# Shaping a nanobody against a Polaromonas glutathione peroxidase

The site on this Polaromonas glutathione peroxidase poses a mixed chemical problem. Aliphatic and aromatic side chains lie next to loops rich in charged residues and exposed backbone. A binder has to cover the greasy surface without leaving polar groups buried and unpaired.

Target sequence: MNETPQIPPLPDRLSIDPRSPYHMAAVFEHDVCIRLKDKERLDVYEYCISEGWVKVPAGKSLDRKGYPLLIKLTGKVEAFYR

Starting nanobody: EVQLVESGGGLVQAGGSLGLSCSASGLPVRFLLMGWYRQAPGKQREFVARIGIFGGTDYADTVKGRFTISRDNAKNTVYLQMNSLKPEDTAVYYCSSDTQDDVGYWGQGTLVTVSS

A model of the two together, with the target as the first chain:
Amino acid sequence: MNETPQIPPLPDRLSIDPRSPYHMAAVFEHDVCIRLKDKERLDVYEYCISEGWVKVPAGKSLDRKGYPLLIKLTGKVEAFYR
Amino acid sequence: EVQLVESGGGLVQAGGSLGLSCSASGLPVRFLLMGWYRQAPGKQREFVARIGIFGGTDYADTVKGRFTISRDNAKNTVYLQMNSLKPEDTAVYYCSSDTQDDVGYWGQGTLVTVSS
């Protein structure tokens, strides 16, 4: 009997990038809402609650795998399932 | 290069429903901030709906409760379901991929006409 919970707890740090050690595929089976400084952001690719930042696109530039180049924005971070 | 192609526009009577599709190429839609904008004749292009990288959604107040944005990652397609349509919803609808603060890519647009 080794099934994980149906909805895993949201981690302190989470990335959409499957190459990242902070990627958790099971979380992305669900929709996740992110706030930075109490304002919802829809363009978050990675967050860290304890360190207080999110990473968002730095414009239209893409890497070779088609992912946007990212910049870090600092502030209070909240994450929750929709 | 990301390319976006809208479809599903047409003529519909007020009170009716219409579903729009946006097929993407060049990147999986699951990794893009996808949205819909619209432009009526003589007016500026306005935000309609968007679906976030992690799956959150946002809607313009004028469409909230009537329109639903959704995503099918397997088909690399984003949808806009439009219910309870009004003549003021008449516009060219554009699929977009953007940052929250700026739009990076646009489709060609699909015309929706709502008759009274």

Residues are numbered sequentially along each chain, not by an antibody convention, and every replacement is in the binder. All structures and binding outcomes here come from computation, not experiment.

At the start, the binder's CDR1 lies against target I16, G66 and Y67. CDR2 meets a hydrophobic cluster around target V32, I34 and V44, while CDR3 reaches the target's E40–D43 loop and K60.

## 1. F54L, G56Y, T57N and Y105R

Binder F54 sits among target L14, I16, F28, V32, I34, V44, Y45 and Y47, with a backbone hydrogen bond to V32. Binder G56, T57 and Y105 only graze the target. One would expect this variant to bind more weakly than the starting design, which stays.

L54 keeps only target F28, V32, I34 and V44, and the backbone bond is lost. Binder Y56 gains target C33, L42 and R82, while N57 and R105 remain peripheral. Leucine may underfill the cluster, though four simultaneous replacements leave the cause open.

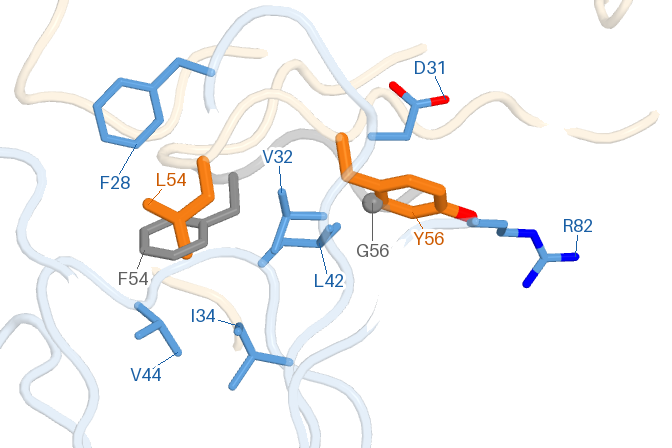
F54L and G56Y near target F28, V32, I34, L42, V44 and R82, with old side chains gray, new ones orange and target residues blue. Only one of the repeated predictions is pictured each time, with dashes for its possible hydrogen bonds; the text counts only contacts that most of the models share.

## 2. P28I and G104L

Binder P28 in CDR1 has no lasting contact, and G104 in CDR3 hydrogen-bonds through its backbone to target K60. Predicted binding after these replacements is far better than that of the starting design, and both are carried forward.

I28 takes over target G66 from binder L27, and L104 lies against target G59 and K60. Binder R30 also gains target I16, and binder L32 gains P57 and P68. The added nonpolar surface plausibly seats both loops better, but the credit cannot be divided.

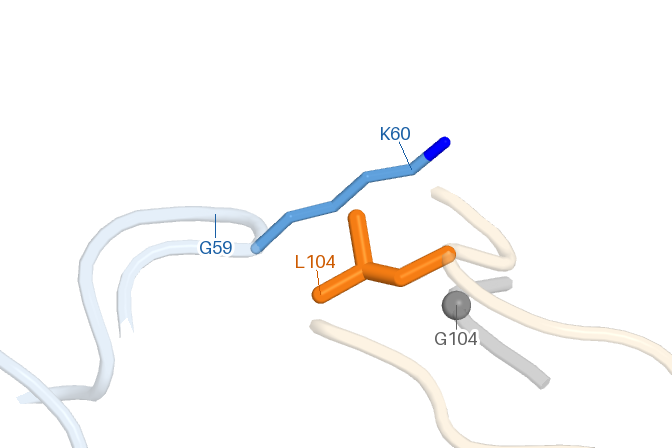
G104L beside target G59 and K60.

## 3. Q100R and Y105T

Binder Q100 hydrogen-bonds to the backbone of target E40 and L42, rests against R41 and bonds through its own backbone to D43. Binder Y105 now lies along target K60 and bonds to its backbone. With these replacements, the binder is predicted to hold the target far less firmly than the best design so far.

R100 moves to the backbone of target P57 and A58, and T105 loses contact. Binder G55 and G56 gain backbone bonds, but CDR1 loses target G66, P18 and Y45. Arginine may be a poor match beside target R41, though neither replacement is isolated.

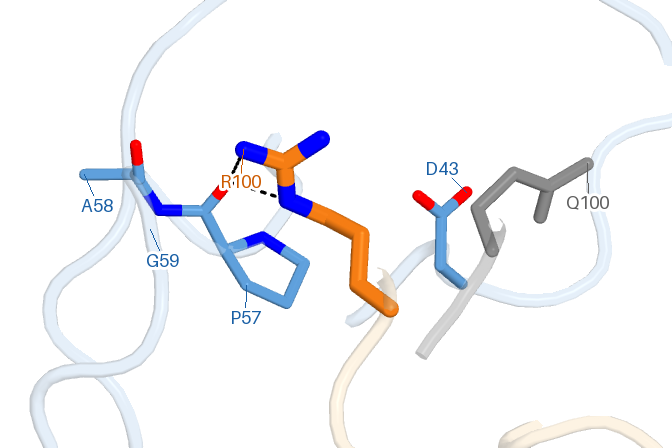
Q100R with target D43, P57, A58 and G59, the old binder laid onto the new pose.

## 4. F31D, L33G, G52D and F54Y

Binder F31 contacts target I16, P18, Y45, Y67 and P68, and binder L33 covers L42 and D43. Binder G52 skims target L42, while F54 occupies the hydrophobic cluster. The modelled complex is far weaker than that of the best design so far.

No reliable binding arrangement emerges, so there are no new contacts to interpret. Removing two hydrophobic side chains while adding two carboxylates probably works against a largely nonpolar interface.

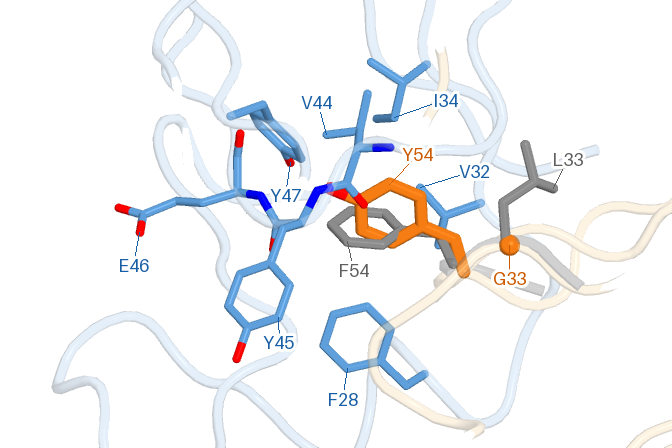
F54Y and L33G with target F28, V32, I34, V44, Y45 and Y47, the variant laid onto the earlier design's pose.

## 5. G52L and F54Y

Binder G52 is at the edge of target L42, and F54 is surrounded by the cluster's nonpolar side chains. Replacing the pair is computed to hurt binding badly.

L52 now rests on target L42. Y54 keeps the ring's neighbours and adds hydrogen bonds to the backbone of target L14 and Y45, while binder I53 loses Y45. These contacts do not explain so large a decline. Burying a hydroxyl may cost more than its bonds repay, or leucine may strain CDR2.

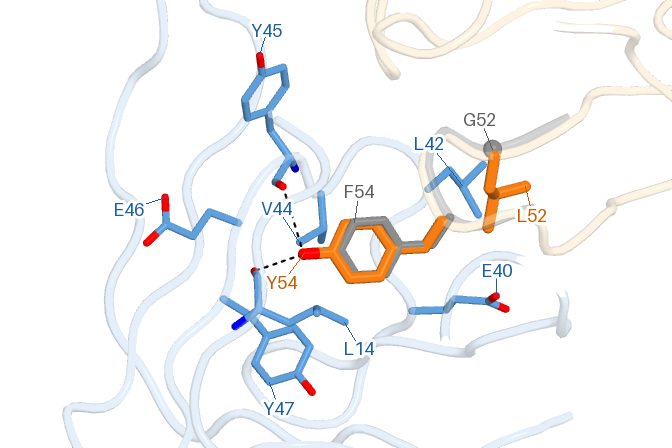
F54Y and G52L with target L14, L42, V44, Y45 and Y47.

## 6. Q100N

Binder Q100 reaches the backbone of target E40 and L42 and also contacts R41 and D43. The Q100N variant is predicted to bind more tightly than the best design so far, and it is carried forward.

N100 keeps the R41 contact and the D43 bond but lacks the bonds to E40 and L42, so the contacts do not account for the gain. A shorter amide may give up less flexibility on binding in this particular setting.

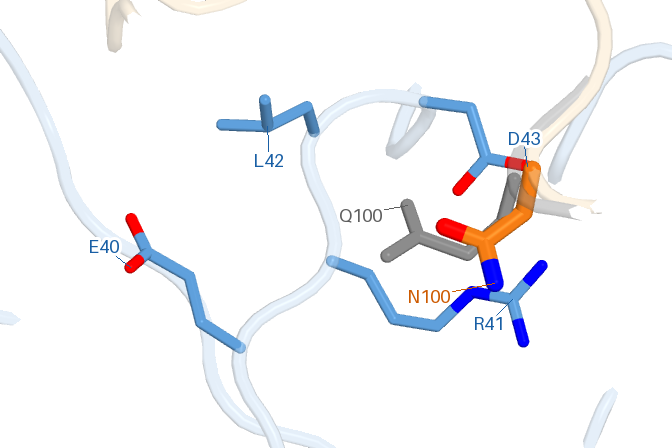
Q100N beside target E40, R41, L42 and D43.

## 7. F54Y and T99Y

Binder F54 fills the cluster and bonds to the backbone of target V32, while T99 in CDR3 only brushes target D43 and G59. One would expect this variant to bind far more weakly than the best design so far.

The prediction does not settle on a dependable complex. All three designs containing Y54 fare poorly, which suggests that the hydroxyl is unwelcome, although each also carries other replacements.

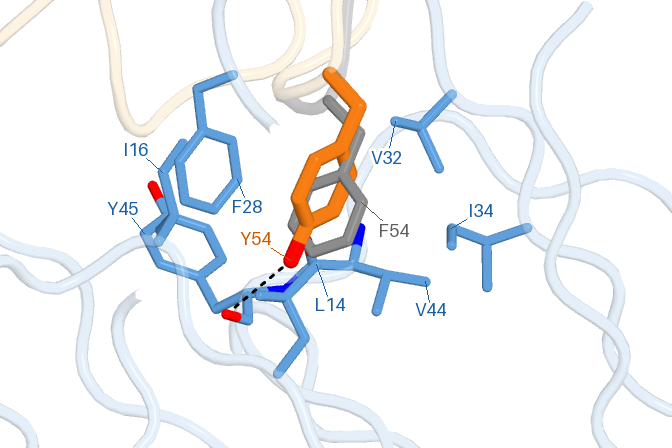
F54Y among target L14, I16, F28, V32, I34, V44 and Y45.

## 8. L104I

Binder L104 lies against target G59 and K60. Predicted binding after L104I is far worse than that of the best design so far.

I104 keeps only K60. Binder T99 gains target P57 and G59, and F31 gains a backbone bond to Y45, but binder I28 and L32 lose their hold on target G66, P57 and P68. Since the two side chains are isomers, shape is the likely issue: branching next to the backbone may shift CDR3 and unsettle CDR1.

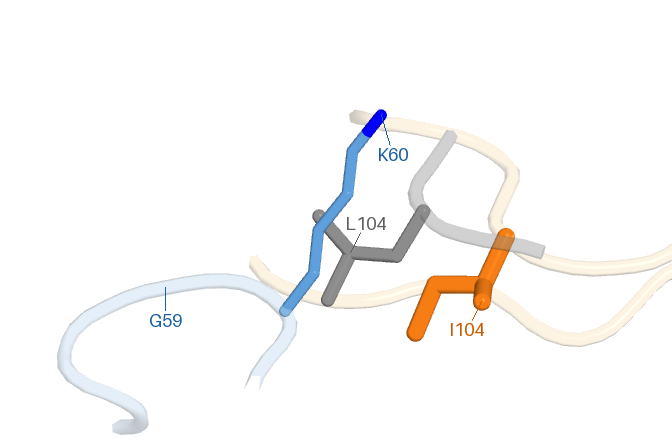
L104I beside target G59 and K60.

## 9. R30L, R50L, G55Y and L104N

Binder R30 touches target I16, R50 touches L42, G55 grazes D31, and L104 covers G59 and K60. With these replacements, the binder is expected to hold the target less firmly than the best design so far.

Both new leucines keep their partners, Y55 reaches target F28, and N104 bonds to the G59 backbone while still touching K60. However, binder F54 loses its bond to target V32, and N100 loses R41 and D43. Those losses may outweigh the new contacts, and no single replacement can be blamed.

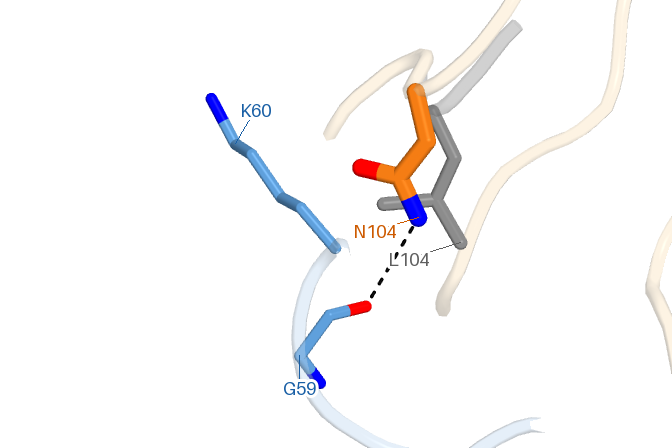
L104N beside target G59 and K60.

## 10. L32R, G56A, D98G and V103P

Binder L32 rests on target P57 and P68, and G56 is barely within reach of L42. Binder D98 and V103 in CDR3 make no persistent contact. The resulting complex is predicted to be tighter than that of the best design so far, and all four replacements are kept.

R32 trades the proline contacts for a hydrogen bond to the backbone of target G59, and A56 meets target C33. Binder F54 regains target I16, and N100 bonds to the L42 backbone. G98 and P103 stay out of contact, so any contribution is probably through loop shape or charge. The gain belongs to the set.

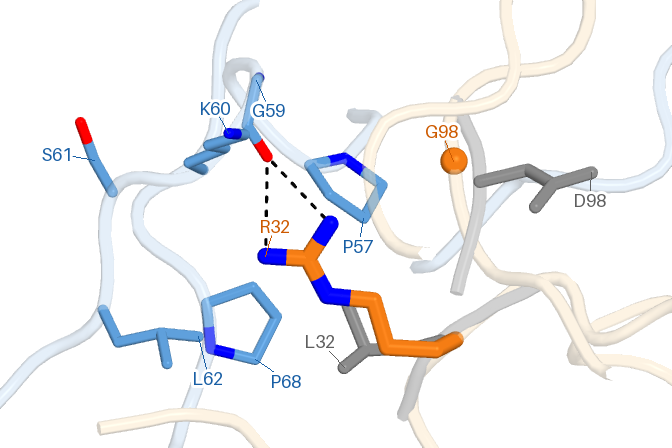
L32R and D98G near target P57, G59, K60, L62 and P68.

## 11. F31W

Binder F31 nestles among target I16, P18, Y45, Y67 and P68. Enlarging it to tryptophan is computed to hurt binding severely.

W31 keeps most of these neighbours but exchanges P18 for D17. That modest change hardly explains the outcome. The larger indole may fit awkwardly in a space suited to a phenyl ring.

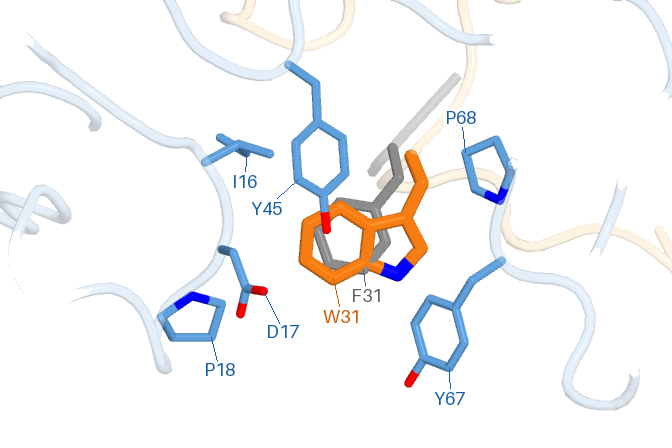
F31W among target I16, D17, P18, Y45, Y67 and P68.

## 12. T99K and N100M

Binder T99 lightly touches target D43, P57 and G59. Binder N100 now bonds to target E40, L42 and D43 and lies against R41. This variant is predicted to bind far less tightly than the best design so far.

K99 finds no stable partner, and M100 touches target R41 and L42 without any hydrogen bond. Methionine lacks an amide to pair with the loop's backbone, a plausible cause, though the lysine may contribute.

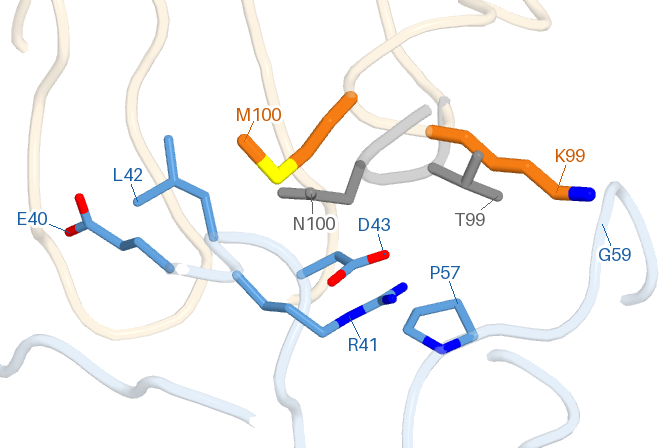
N100M and T99K with target E40, R41, L42, D43, P57 and G59.

## 13. F54Q and Y105Q

Binder F54 spans the hydrophobic cluster, and Y105 lies along target K60 with a hydrogen bond to its backbone. One would expect this variant to bind far more weakly than the best design so far.

Q54 keeps target V32 and I34 and bonds to the V44 backbone, but loses L14, I16, F28, Y45 and Y47. Q105 touches K60 without the bond. A polar amide seems a poor substitute for a buried ring.

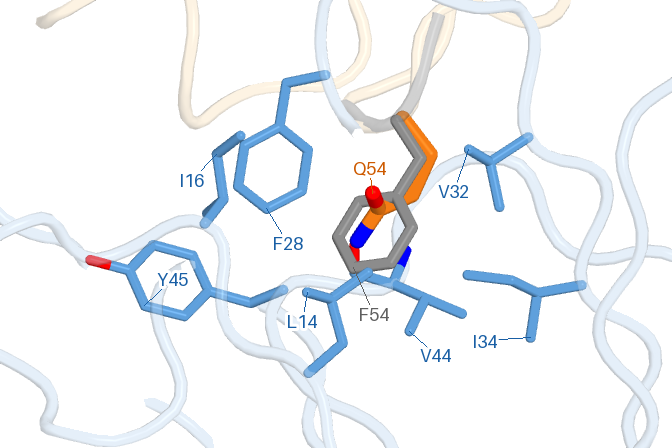
F54Q among target L14, I16, F28, V32, I34, V44 and Y45.

## 14. Y105Q

Here the only residue replaced is binder Y105, the partner of target K60. Predicted binding after Y105Q is on par with that of the best design so far, which keeps its tyrosine.

Q105 still lies against K60, and the missing hydrogen bond appears dispensable. This points to F54Q as the main source of the loss in design 13.

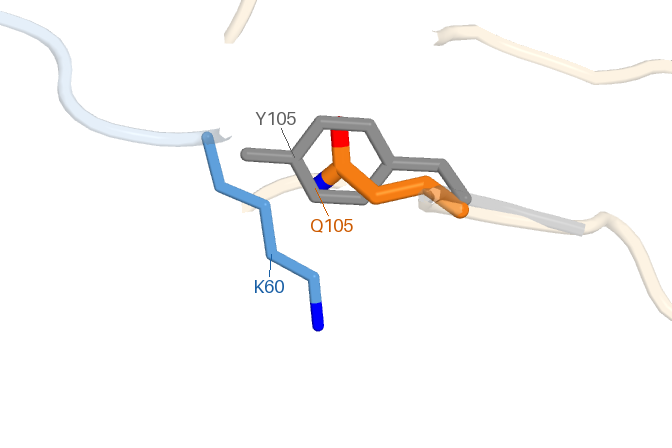
Y105Q beside target K60.

## 15. R32K, R50W, T99Y and Y105W

Binder R32 bonds to the backbone of target G59, R50 contacts L42, T99 skims D43, P57 and G59, and Y105 engages K60. With these replacements, the modelled binder holds the target far less firmly than the best design so far.

Y99 reaches target P57, L62 and P68 and bonds to the G66 backbone. Meanwhile K32 and W105 lose contact, W50 only grazes L42, and binder I28 and F31 give up target G66, Y67 and Y45. The bulky Y99 may displace CDR1, but it is not tested alone.

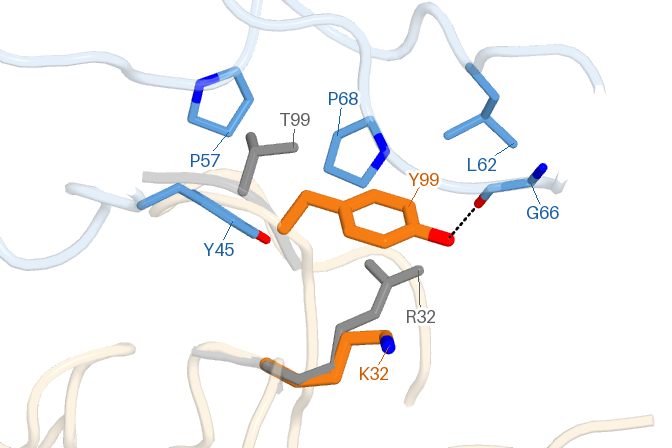
T99Y and R32K with target Y45, P57, L62, G66 and P68, the old binder laid onto the new pose.

## 16. I28W

Binder I28 rests against target G66 and Y67. The complex with the I28W variant is predicted to be about as tight as that of the best design so far, so isoleucine stays.

W28 keeps G66, loses Y67 and bonds to the backbone of target K65. The exchange seems even, suggesting that this position has room to spare.

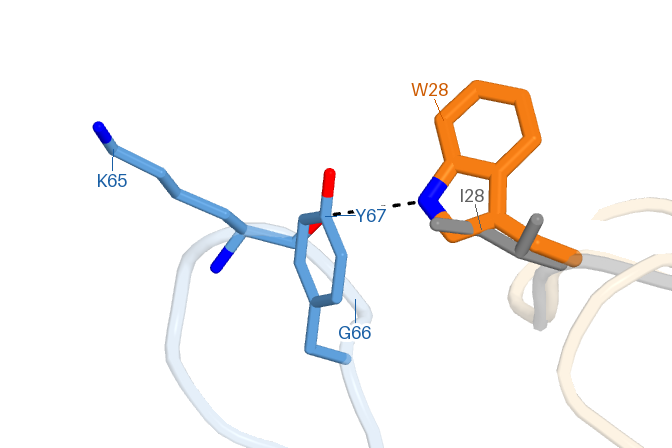
I28W beside target K65, G66 and Y67.

## 17. L33V and Y105W

Binder L33 covers target L42 and D43, and Y105 contacts K60. In the prediction, replacing both neither helps nor hurts binding appreciably, and neither replacement is kept.

V33 retains both partners. W105 lies against target K60 and L62, while binder L104 now supplies a backbone bond to K60. Both positions appear to tolerate some change in size, so W105 alone is unlikely to explain design 15.

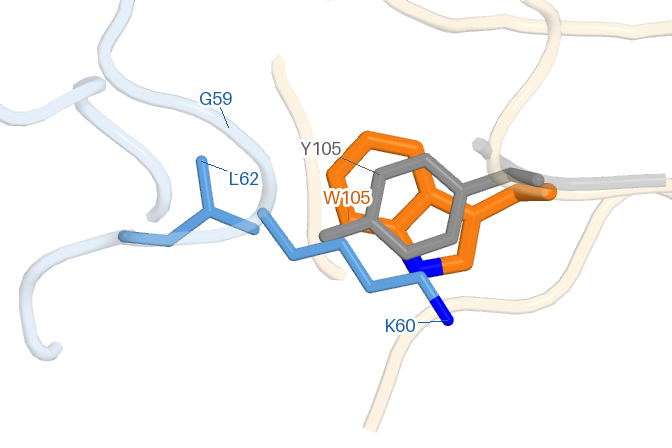
Y105W beside target G59, K60 and L62.

## 18. R32M and N100Q

Binder R32 bonds to the backbone of target G59, and N100 engages the E40–D43 loop. This variant is expected to bind about as tightly as the best design so far, which stays unchanged.

M32 returns to target P57 and P68, and Q100 reproduces the asparagine's contacts. Either amide can evidently serve this loop. The advantage of asparagine in design 6 may depend on its surroundings, or methionine may offset a loss here.

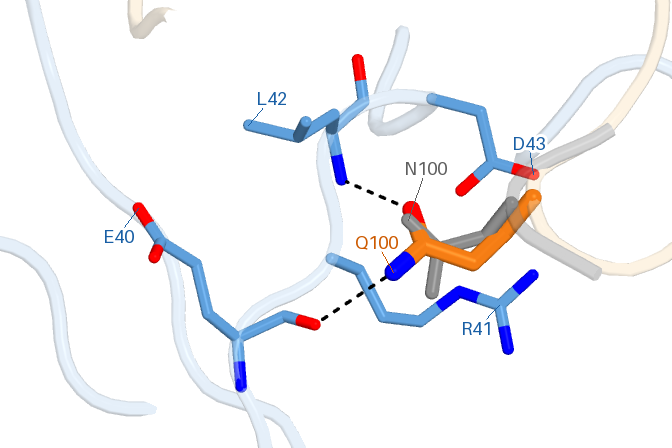
N100Q beside target E40, R41, L42 and D43.

## What this target wants from a binder

The best overall is design 10, which carries P28I, L32R, G56A, D98G, Q100N, V103P and G104L. It is predicted to bind far better than the start, with a confidently modelled interface.

Final sequence: EVQLVESGGGLVQAGGSLGLSCSASGLIVRFRLMGWYRQAPGKQREFVARIGIFGATDYADTVKGRFTISRDNAKNTVYLQMNSLKPEDTAVYYCSSGTNDDPLYWGQGTLVTVSS

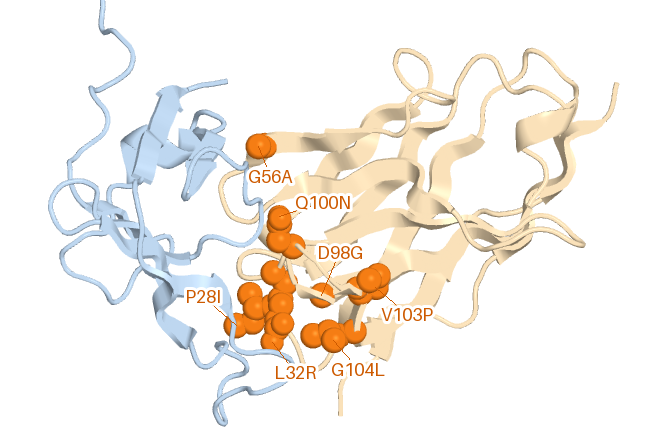
The whole final complex, with the target pale blue, the binder pale orange and side chains that differ from the start as orange spheres.

The predictions favor two phenylalanines as anchors: binder F54 in the cluster around target V32, I34 and V44, and binder F31 among target I16, P18, Y45, Y67 and P68. Binder I53, never varied, adds nonpolar contact and a backbone bond to target L42. In CDR3, they favor an amide at position 100 for the target's E40–D43 loop and leucine at 104 against target G59 and K60.

The surrounding binder positions allow more choice. Position 28 accepts isoleucine or tryptophan, 33 leucine or valine, and 105 tyrosine, glutamine or tryptophan. Position 32 can either bond to target G59 or cover P57 and P68.

The clearest replacements to avoid are F31W and L104I, each very costly in the predictions on its own, followed by F54Q. Leucine or tyrosine at 54, arginine or methionine at 100, and tyrosine or lysine at 99 appear only in combinations predicted to bind more weakly. Across these designs, the predictions favor preserving the fit of the anchors over adding bulk or extra hydrogen bonds.